Tuning an antibody against a mycobacterial DUF3562 protein

The starting design is an antibody Fv, a paired heavy and light variable domain, set against a DUF3562 domain-containing protein from Mycobacterium. Every structure and binding effect described here is computed, and none is measured.

Target sequence: MVQVSEERLLADIERRLAGEFPRFAADDVGDLLRQEHARFRGSRIRDYVTLLAEKRARDELKRRLN

Starting design: VH: QVQLQESGPGLVKPSETLSLTCTVSGGSVSSSDYAWGWIRQPPGKGLEWIGSIYRYEITPYNPSLKSRVTISVDTSKNQFSLKMNSMTAADTAVYYCARADVGSASPDSLTILVFFDYWGQGTLVTVSS VL: QSALTQPPSVSGAPGQRVAISCTGSSANIGAGNSVHWYQQLPRTAPKLLIYGSNKRPSGVPDRFSGSQSGTSASLVITGLQPEDEADYFCQSLDSSPVQLVFGTGTKVTVL

In silico complex, binder last:
Amino acid sequence: MVQVSEERLLADIERRLAGEFPRFAADDVGDLLRQEHARFRGSRIRDYVTLLAEKRARDELKRRLN
Amino acid sequence: QVQLQESGPGLVKPSETLSLTCTVSGGSVSSSDYAWGWIRQPPGKGLEWIGSIYRYEITPYNPSLKSRVTISVDTSKNQFSLKMNSMTAADTAVYYCARADVGSASPDSLTILVFFDYWGQGTLVTVSS
Amino acid sequence: QSALTQPPSVSGAPGQRVAISCTGSSANIGAGNSVHWYQQLPRTAPKLLIYGSNKRPSGVPDRFSGSQSGTSASLVITGLQPEDEADYFCQSLDSSPVQLVFGTGTKVTVL
């Protein structure tokens, strides 16, 4: 199984989140995602970081729509 | 509401490859909120995590099994699968598929939770001549 | 390969309190990683009982509770009932190496 870089995964996540939340500018979605991801910069556990960053970014975007 | 169902052969010959499939219903294997895992339990013994997959391509594996395990997703069938090479009698076990929830509800954002909230019924795989 | 140690069995009479220990290391529970608990009734799949060390999913009675301190966690069952006779497994995230680890399992017997 080939592992994909976190950078590539984040780019894919940003594109999907921007499509899911068209009311937000794509740059704002990307900034939020990278902000959430950066919280885990020092973590030794990398296998779940992009999943968690996406989940946290989605929750925040949902919160902002209300 | 999510249901998981294992399928595959119940008997595997030594040195051959095990191939199991988990069909997900009431939810999507493509969900970005969850990972999808395989856990096994030898008869009368404890649980051993084999590996998980999320987002198509991230596949954390049990380090002791990593060299012979592959987990994959088929989004068109809403399934994920386990292949395990070089089976031996020690691999005889009930094999479970399960959905993993991933969170950070710990006191710090660096602490990661991974737990299995829905399990399949399990399928016994016997490795024998 | 389990890295978390549990007693092989505990027992109690109906209505009693039992506690199940789950002992890990500095690489898992001692690193602050949460502990999750599963109940496995005879000949059935495991079922999530406690997550995040002390949270109960919907449908789990409040007589089940969990806690965590140091390198150990505990599952407590108060008001023990015959249907609680099962195997119980703890689980955590290990950081060296990165993996999910289960406890060795505890059989609860109701006398």
């Amino acid at each position: 199984m080939v592992q994909v870089s976190e950078e590539r995964l984040l780019a894919d996540i940003e594109r999907r989140l921007a499509g899911e939340f068209p009311r937000f500018a794509a740059d704002d979605v990307g900034d939020l995602l990278r902000q959430e991801h950066a919280r885990f910069r020092g973590s030794r556990i990398r296998d779940y970081v992009t999943l968690l960053a996406e989940k946290r970014a989605r929750d925040e975007l949902k919160r902002r729509l209300n | 509401q999510v249901q998981l169902q294992e399928s595959g052969p119940g008997l595997v010959k030594p040195s051959e490859t095990l191939s199991l499939t988990c069909t997900v219903s009431g939810g999507s294997v493509s969900s970005s909120d969850y990972a999808w895992g395989w856990i096994r339990q030898p008869p009368g013994k404890g649980l051993e995590w084999i590996g998980s997959i999320y987002r198509y391509e991230i596949t954390p594996y049990n380090p002791s099994l990593k060299s012979r395990v592959t987990i994959s997703v088929d989004t068109s069938k809403n399934q994920f699968s386990l292949k395990m090479n070089s089976m031996t009698a020690a691999d005889t076990a009930v094999y479970y598929c399960a959905r993993a929830d991933v969170g950070s509800a710990s006191p710090d954002s660096l602490t990661i939770l991974v737990f299995f909230d829905y399990w399949g019924q399990g399928t016994l795989v016997t490795v024998s001549s | 390969q389990s890295a978390l140690t549990q007693p092989p069995s505990v027992s109690g009479a109906p209505g009693q309190r039992v506690a199940i220990s789950c002992t890990g290391s500095s690489a898992n529970i001692g690193a602050g990683n949460s502990v999750h608990w599963y109940q496995q009734l005879p000949r059935t799949a495991p079922k999530l009982l406690i997550y995040g060390s002390n949270k109960r999913p919907s449908g789990v009675p409040d007589r089940f509770s969990g806690s965590q301190s140091g390198t150990s966690a505990s599952l407590v069952i108060t008001g023990l009932q015959p249907e609680d006779e099962a195997d119980y497994f703890c689980q955590s995230l290990d950081s060296s190496p990165v993996q999910l680890v289960f406890g060795t399992g505890t059989k609860v017997t109701v006398l």

Binder residues carry H: for the heavy chain or L: for the light chain, while target residues have no prefix. Numbering runs sequentially along each chain and follows no antibody scheme.

The heavy chain makes most of the contacts. H:Tyr54 and H:Val102 rest against Tyr48, in a target loop, and Leu51, in the helix that follows. Along that helix, H:Asp101 forms a salt bridge with Lys55, H:Asp33 with Arg58, and H:Arg55 with Glu54. The light chain's CDR-L3 loop gathers around Ile45. Each design below is compared with the baseline, the best design so far.

Design 1. Is the H:Tyr56Thr variant the better binder? Prediction: no, it is comparable. Neither the aromatic ring nor the smaller threonine keeps a steady target contact from this CDR-H2 position. Neighbouring H:Arg55 gains a hydrogen bond to Thr50, but the baseline stands.

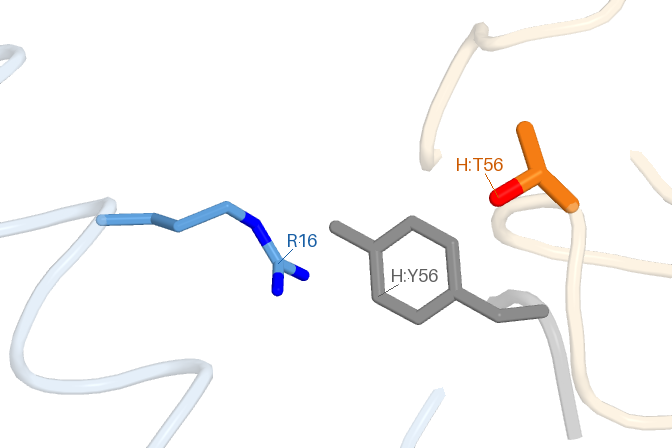
H:Tyr56Thr near target Arg16, with the old side chain gray, the new one orange and target residues blue. Throughout, dashed lines are the polar contacts of just the one model drawn; the discussion ignores those that don't recur across predictions.

Design 2. How would binding shift with H:Tyr56Phe? Prediction: it would probably not shift. Phenylalanine keeps the ring, drops the hydroxyl and also finds no lasting partner. H:Val102 picks up contact with Leu52, yet the baseline is unchanged. In this setting, position 56 seems to contribute little.

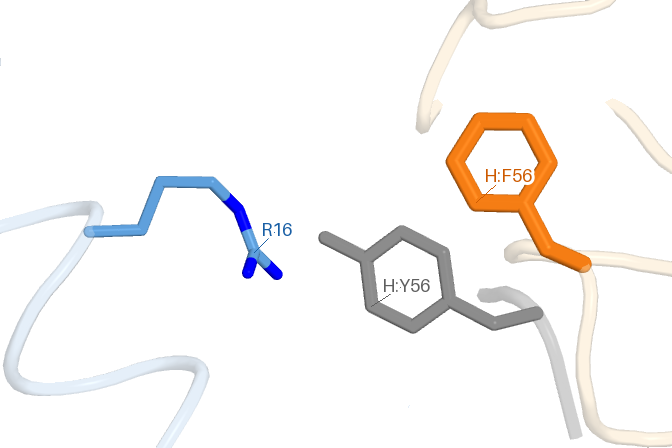
H:Tyr56Phe shown with target Arg16.

Design 3. Would H:Leu110Asp loosen the grip on the target? Prediction: no, the grip stays about the same. This CDR-H3 leucine lies against Arg39 and Phe40, while aspartate touches only Phe40. Elsewhere, H:Asp108 pairs with Arg39, H:Ile112 reaches Phe40 and H:Asp33 meets Lys55. These gains may offset the lost hydrophobic surface. The baseline keeps leucine.

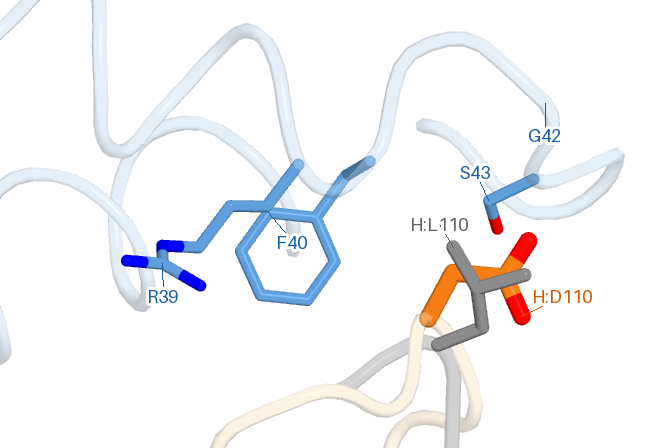
H:Leu110Asp beside target Arg39, Phe40, Gly42 and Ser43.

Design 4. Does H:Ile58Arg make a better binder? Prediction: no, a comparable one. In CDR-H2, isoleucine's contact with Leu9 gives way to a salt bridge with Asp47 and a hydrogen bond to the Val4 backbone. H:Thr59 also bonds to Gln3. Polar groups must shed water to pair up, which may explain the even trade. The edit is not kept.

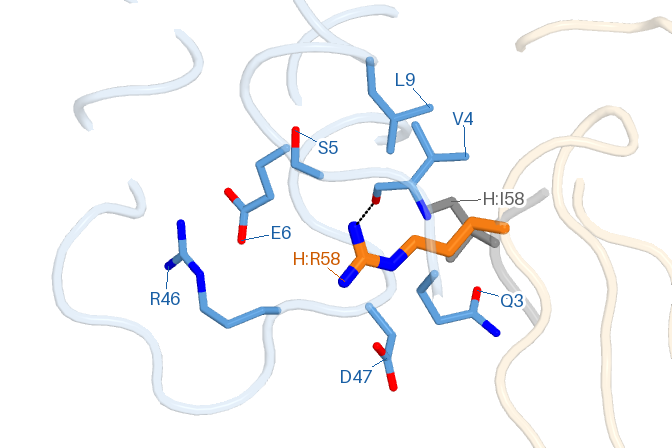
H:Ile58Arg with nearby target residues, including Gln3, Val4, Leu9 and Asp47.

Design 5. What would H:Tyr61Gln do to binding? Prediction: probably very little. Neither side chain engages the target consistently from this part of CDR-H2, so there seems little to win or lose. Tyrosine stays.

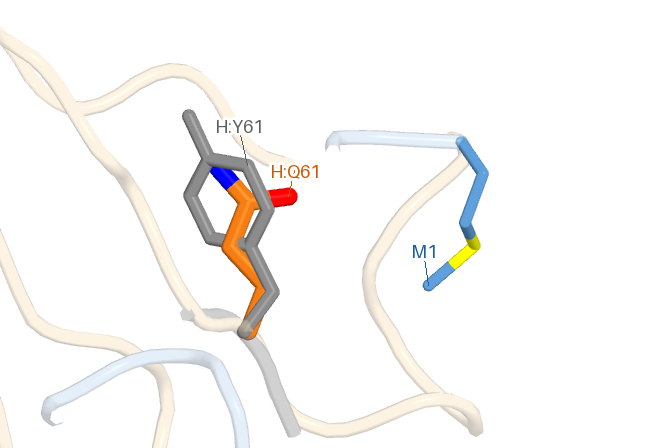
H:Tyr61Gln shown with target Met1.

Design 6. Would the H:Ala35Arg variant lose grip? Prediction: yes, its grip loosens. The small CDR-H1 alanine only grazes Leu51, and with arginine the complex has no reliably modelled arrangement. A long, charged side chain may not fit beside this hydrophobic patch, though there are no contacts to confirm that. Alanine stays.

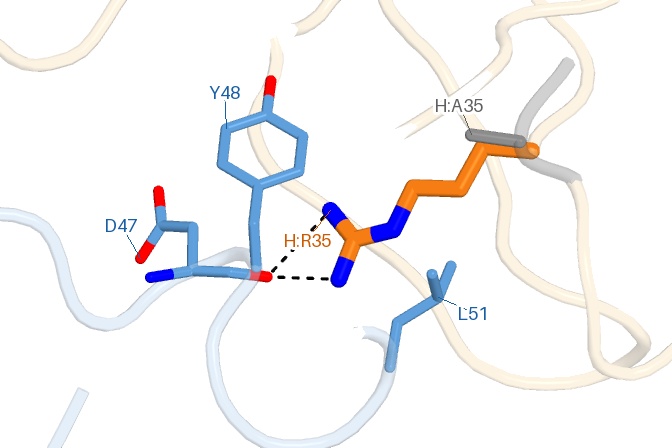
H:Ala35Arg near target Asp47, Tyr48 and Leu51.

Design 7. Is H:Ser104Thr an improvement? Prediction: yes, it binds better. Threonine keeps serine's hydrogen bond from CDR-H3 to Arg56 and adds packing against Phe40 and Leu52, probably through its extra methyl group. H:Val102 also reaches Leu52, and H:Asp33 settles against Lys55. The gain comes despite the loss of the H:Ser32 bond to Glu54 and the H:Asp33 salt bridge to Arg58. This becomes the baseline.

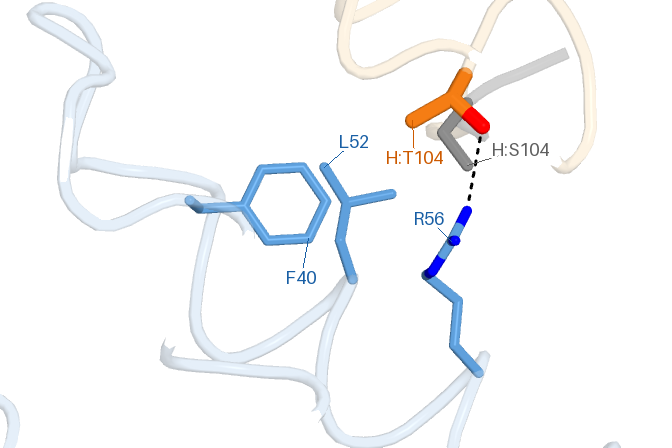
H:Ser104Thr with target Phe40, Leu52 and Arg56.

Design 8. How would binding respond to H:Gly103Trp? Prediction: it would probably strengthen. This CDR-H3 glycine hardly reaches Leu52, whereas tryptophan lies against Lys55. Lysine's long hydrocarbon stem suits an aromatic ring, a plausible source of the gain. The two CDR-H1 interactions lost in the previous design return, while H:Arg55 loses its salt bridge to Glu54. The edit joins the baseline.

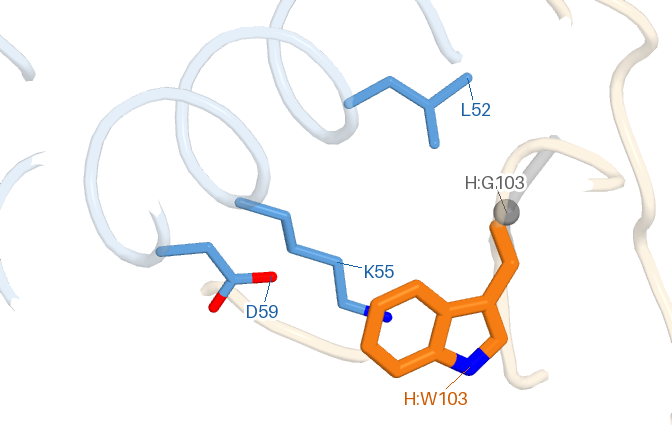
H:Gly103Trp with target Leu52, Lys55 and Asp59.

Design 9. Would H:Arg55Gln cost the binder its grip? Prediction: no, the grip tightens. With its salt bridge gone, this CDR-H2 arginine is left near the like charge of Arg16. Neutral glutamine hydrogen-bonds to Glu54 and to Thr50's side chain and backbone, and nestles against Thr50 and Leu51. Less repulsion and a closer fit probably both help. Nearby, H:Tyr54 bonds to the Tyr48 backbone and H:Tyr56 meets Arg16. There are costs: H:Glu57 approaches the similarly charged Asp12, and the H:Asp33 backbone bond to Lys55 disappears, as does the packing of H:Pro60 on Asp47 and H:Leu110 on Arg39. The edit is carried forward.

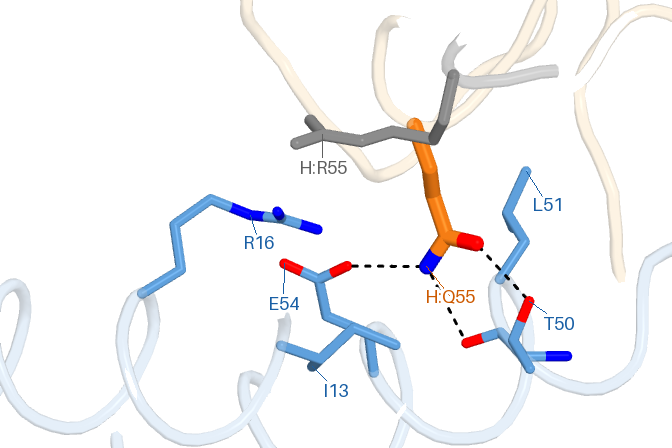
H:Arg55Gln among target Ile13, Arg16, Thr50, Leu51 and Glu54.

Design 10. Is the H:Ser32Gly variant the stronger binder? Prediction: no, it is about equal. Serine in CDR-H1 hydrogen-bonds to Glu54, while glycine merely brushes Leu51, Glu54 and Arg58. That bond alone appears to be worth little. The baseline keeps serine.

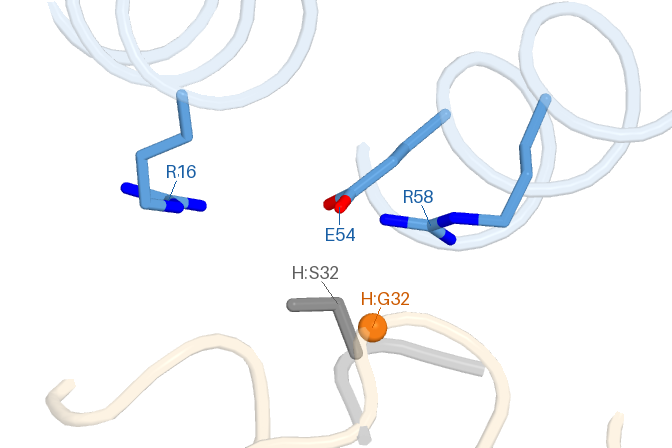
H:Ser32Gly near target Arg16, Glu54 and Arg58.

Design 11. Which way would H:Val102Arg move binding? Prediction: it would likely weaken greatly. This CDR-H3 valine sits against Tyr48, Leu51 and Leu52, with its backbone bonded to Lys55. Arginine leaves no dependable model of the complex, plausibly because it forces bulk and charge into a snug hydrophobic site. Valine stays.

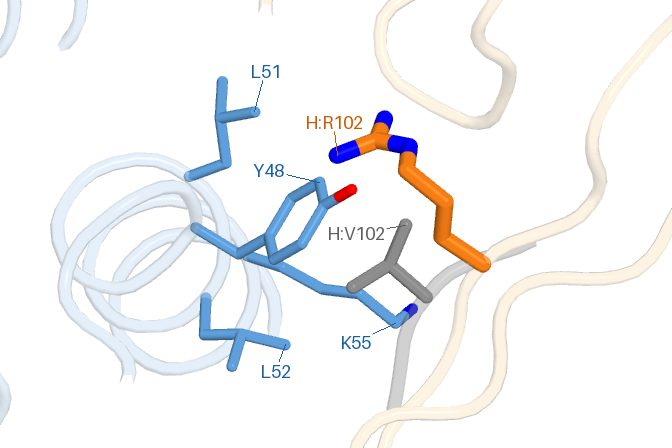
H:Val102Arg with target Tyr48, Leu51, Leu52 and Lys55.

Design 12. Would the grip slacken with H:Val102Trp? Prediction: yes, severely. Again, no trustworthy bound arrangement emerges to replace valine's contacts. Tryptophan is uncharged and largely hydrophobic, so size is the likeliest problem it shares with arginine. The baseline holds.

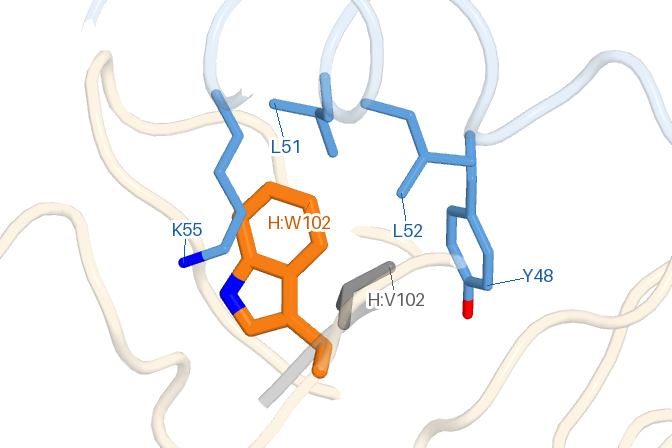
H:Val102Trp with target Tyr48, Leu51, Leu52 and Lys55.

Design 13. Does L:Leu100Ile give a better binder? Prediction: no, the two are comparable. Both side chains only skim Tyr48 from CDR-L3, so moving the branch point seems to change little. Leucine is retained.

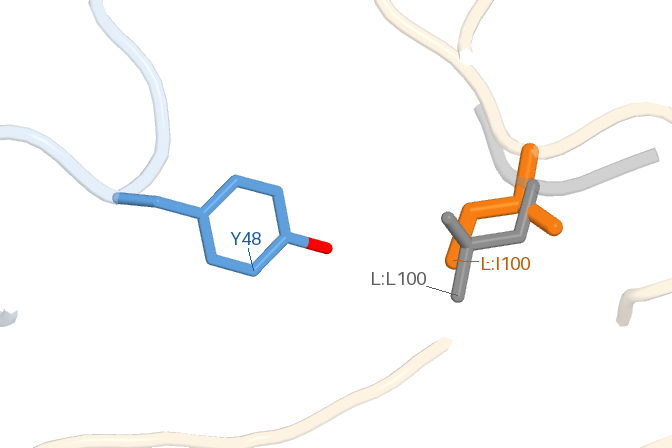
L:Leu100Ile near target Tyr48.

Design 14. How would binding change with H:Asp33Glu? Prediction: it would probably stay level. The longer acid in CDR-H1 still lies against Lys55 but gives up the salt bridge to Arg58, which suggests that this pairing is dispensable. Aspartate remains in the baseline.

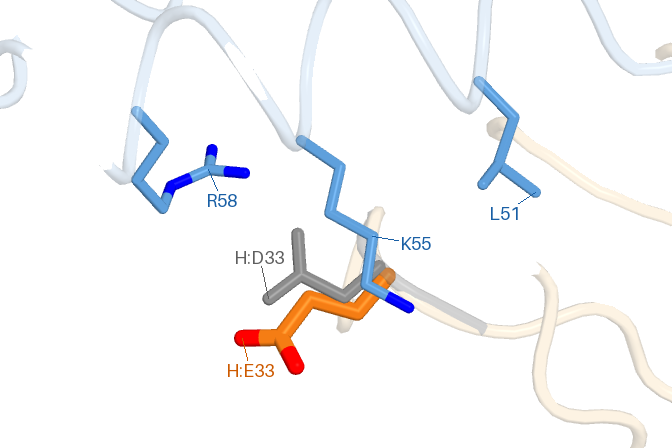
H:Asp33Glu with target Leu51, Lys55 and Arg58.

Design 15. Would the H:Ser32Thr variant lose grip? Prediction: no, its grip tightens. Threonine hydrogen-bonds to both Glu54 and Arg58, where the baseline serine reaches only Glu54. H:Asp33 regains its backbone bond to Lys55, and H:Leu110 loses a contact with Gly42. Since glycine does as well as serine, the benefit may come from threonine's branched shape steadying the hydroxyl and its loop. The edit is kept.

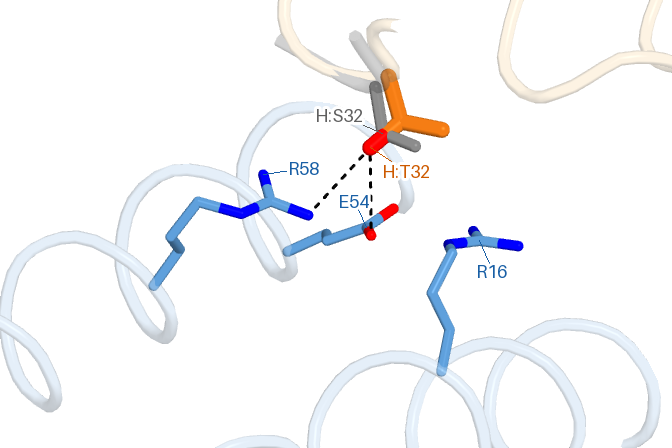
H:Ser32Thr near target Arg16, Glu54 and Arg58.

The best design overall carries H:Ser32Thr/H:Arg55Gln/H:Gly103Trp/H:Ser104Thr. It is predicted to bind far better than the start, and its interface is modelled with confidence.

Final design: VH: QVQLQESGPGLVKPSETLSLTCTVSGGSVSSTDYAWGWIRQPPGKGLEWIGSIYQYEITPYNPSLKSRVTISVDTSKNQFSLKMNSMTAADTAVYYCARADVWTASPDSLTILVFFDYWGQGTLVTVSS VL: QSALTQPPSVSGAPGQRVAISCTGSSANIGAGNSVHWYQQLPRTAPKLLIYGSNKRPSGVPDRFSGSQSGTSASLVITGLQPEDEADYFCQSLDSSPVQLVFGTGTKVTVL

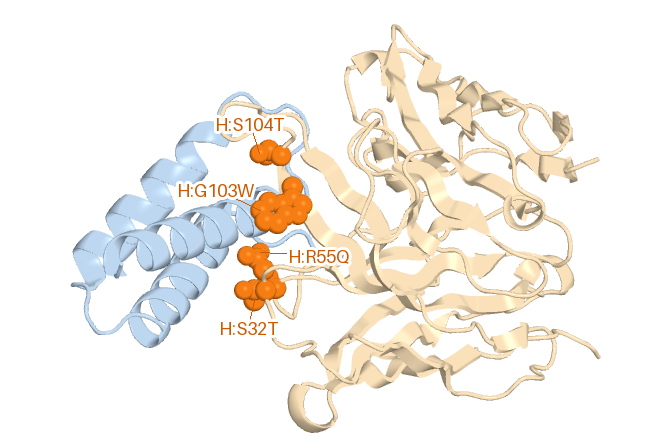
The final complex, with the target pale blue, the binder pale orange and side chains that differ from the start as orange spheres.

So what does this target want? The predictions favor close hydrophobic cover of Phe40, Ile45, Tyr48, Leu51 and Leu52. Compact H:Val102 sits at the centre, supported by H:Tyr54, H:Ile112 and H:Val114, while L:Leu93, L:Ser95 and L:Val98 surround Ile45.

Around that core, they favor threonine at H:104 to combine packing with a bond to Arg56, and threonine at H:32 to span Glu54 and Arg58. They also favor neutral glutamine at H:55 for Thr50 and Glu54, and a broad aromatic at H:103 against Lys55, whose charge is met by H:Asp101.

The same predictions argue against bulky side chains at H:102, arginine at H:35 and an unpaired positive charge near Arg16. The edits tried at H:33, H:56, H:58, H:61, H:110 and L:100 make little computed difference, even when they bring a new salt bridge.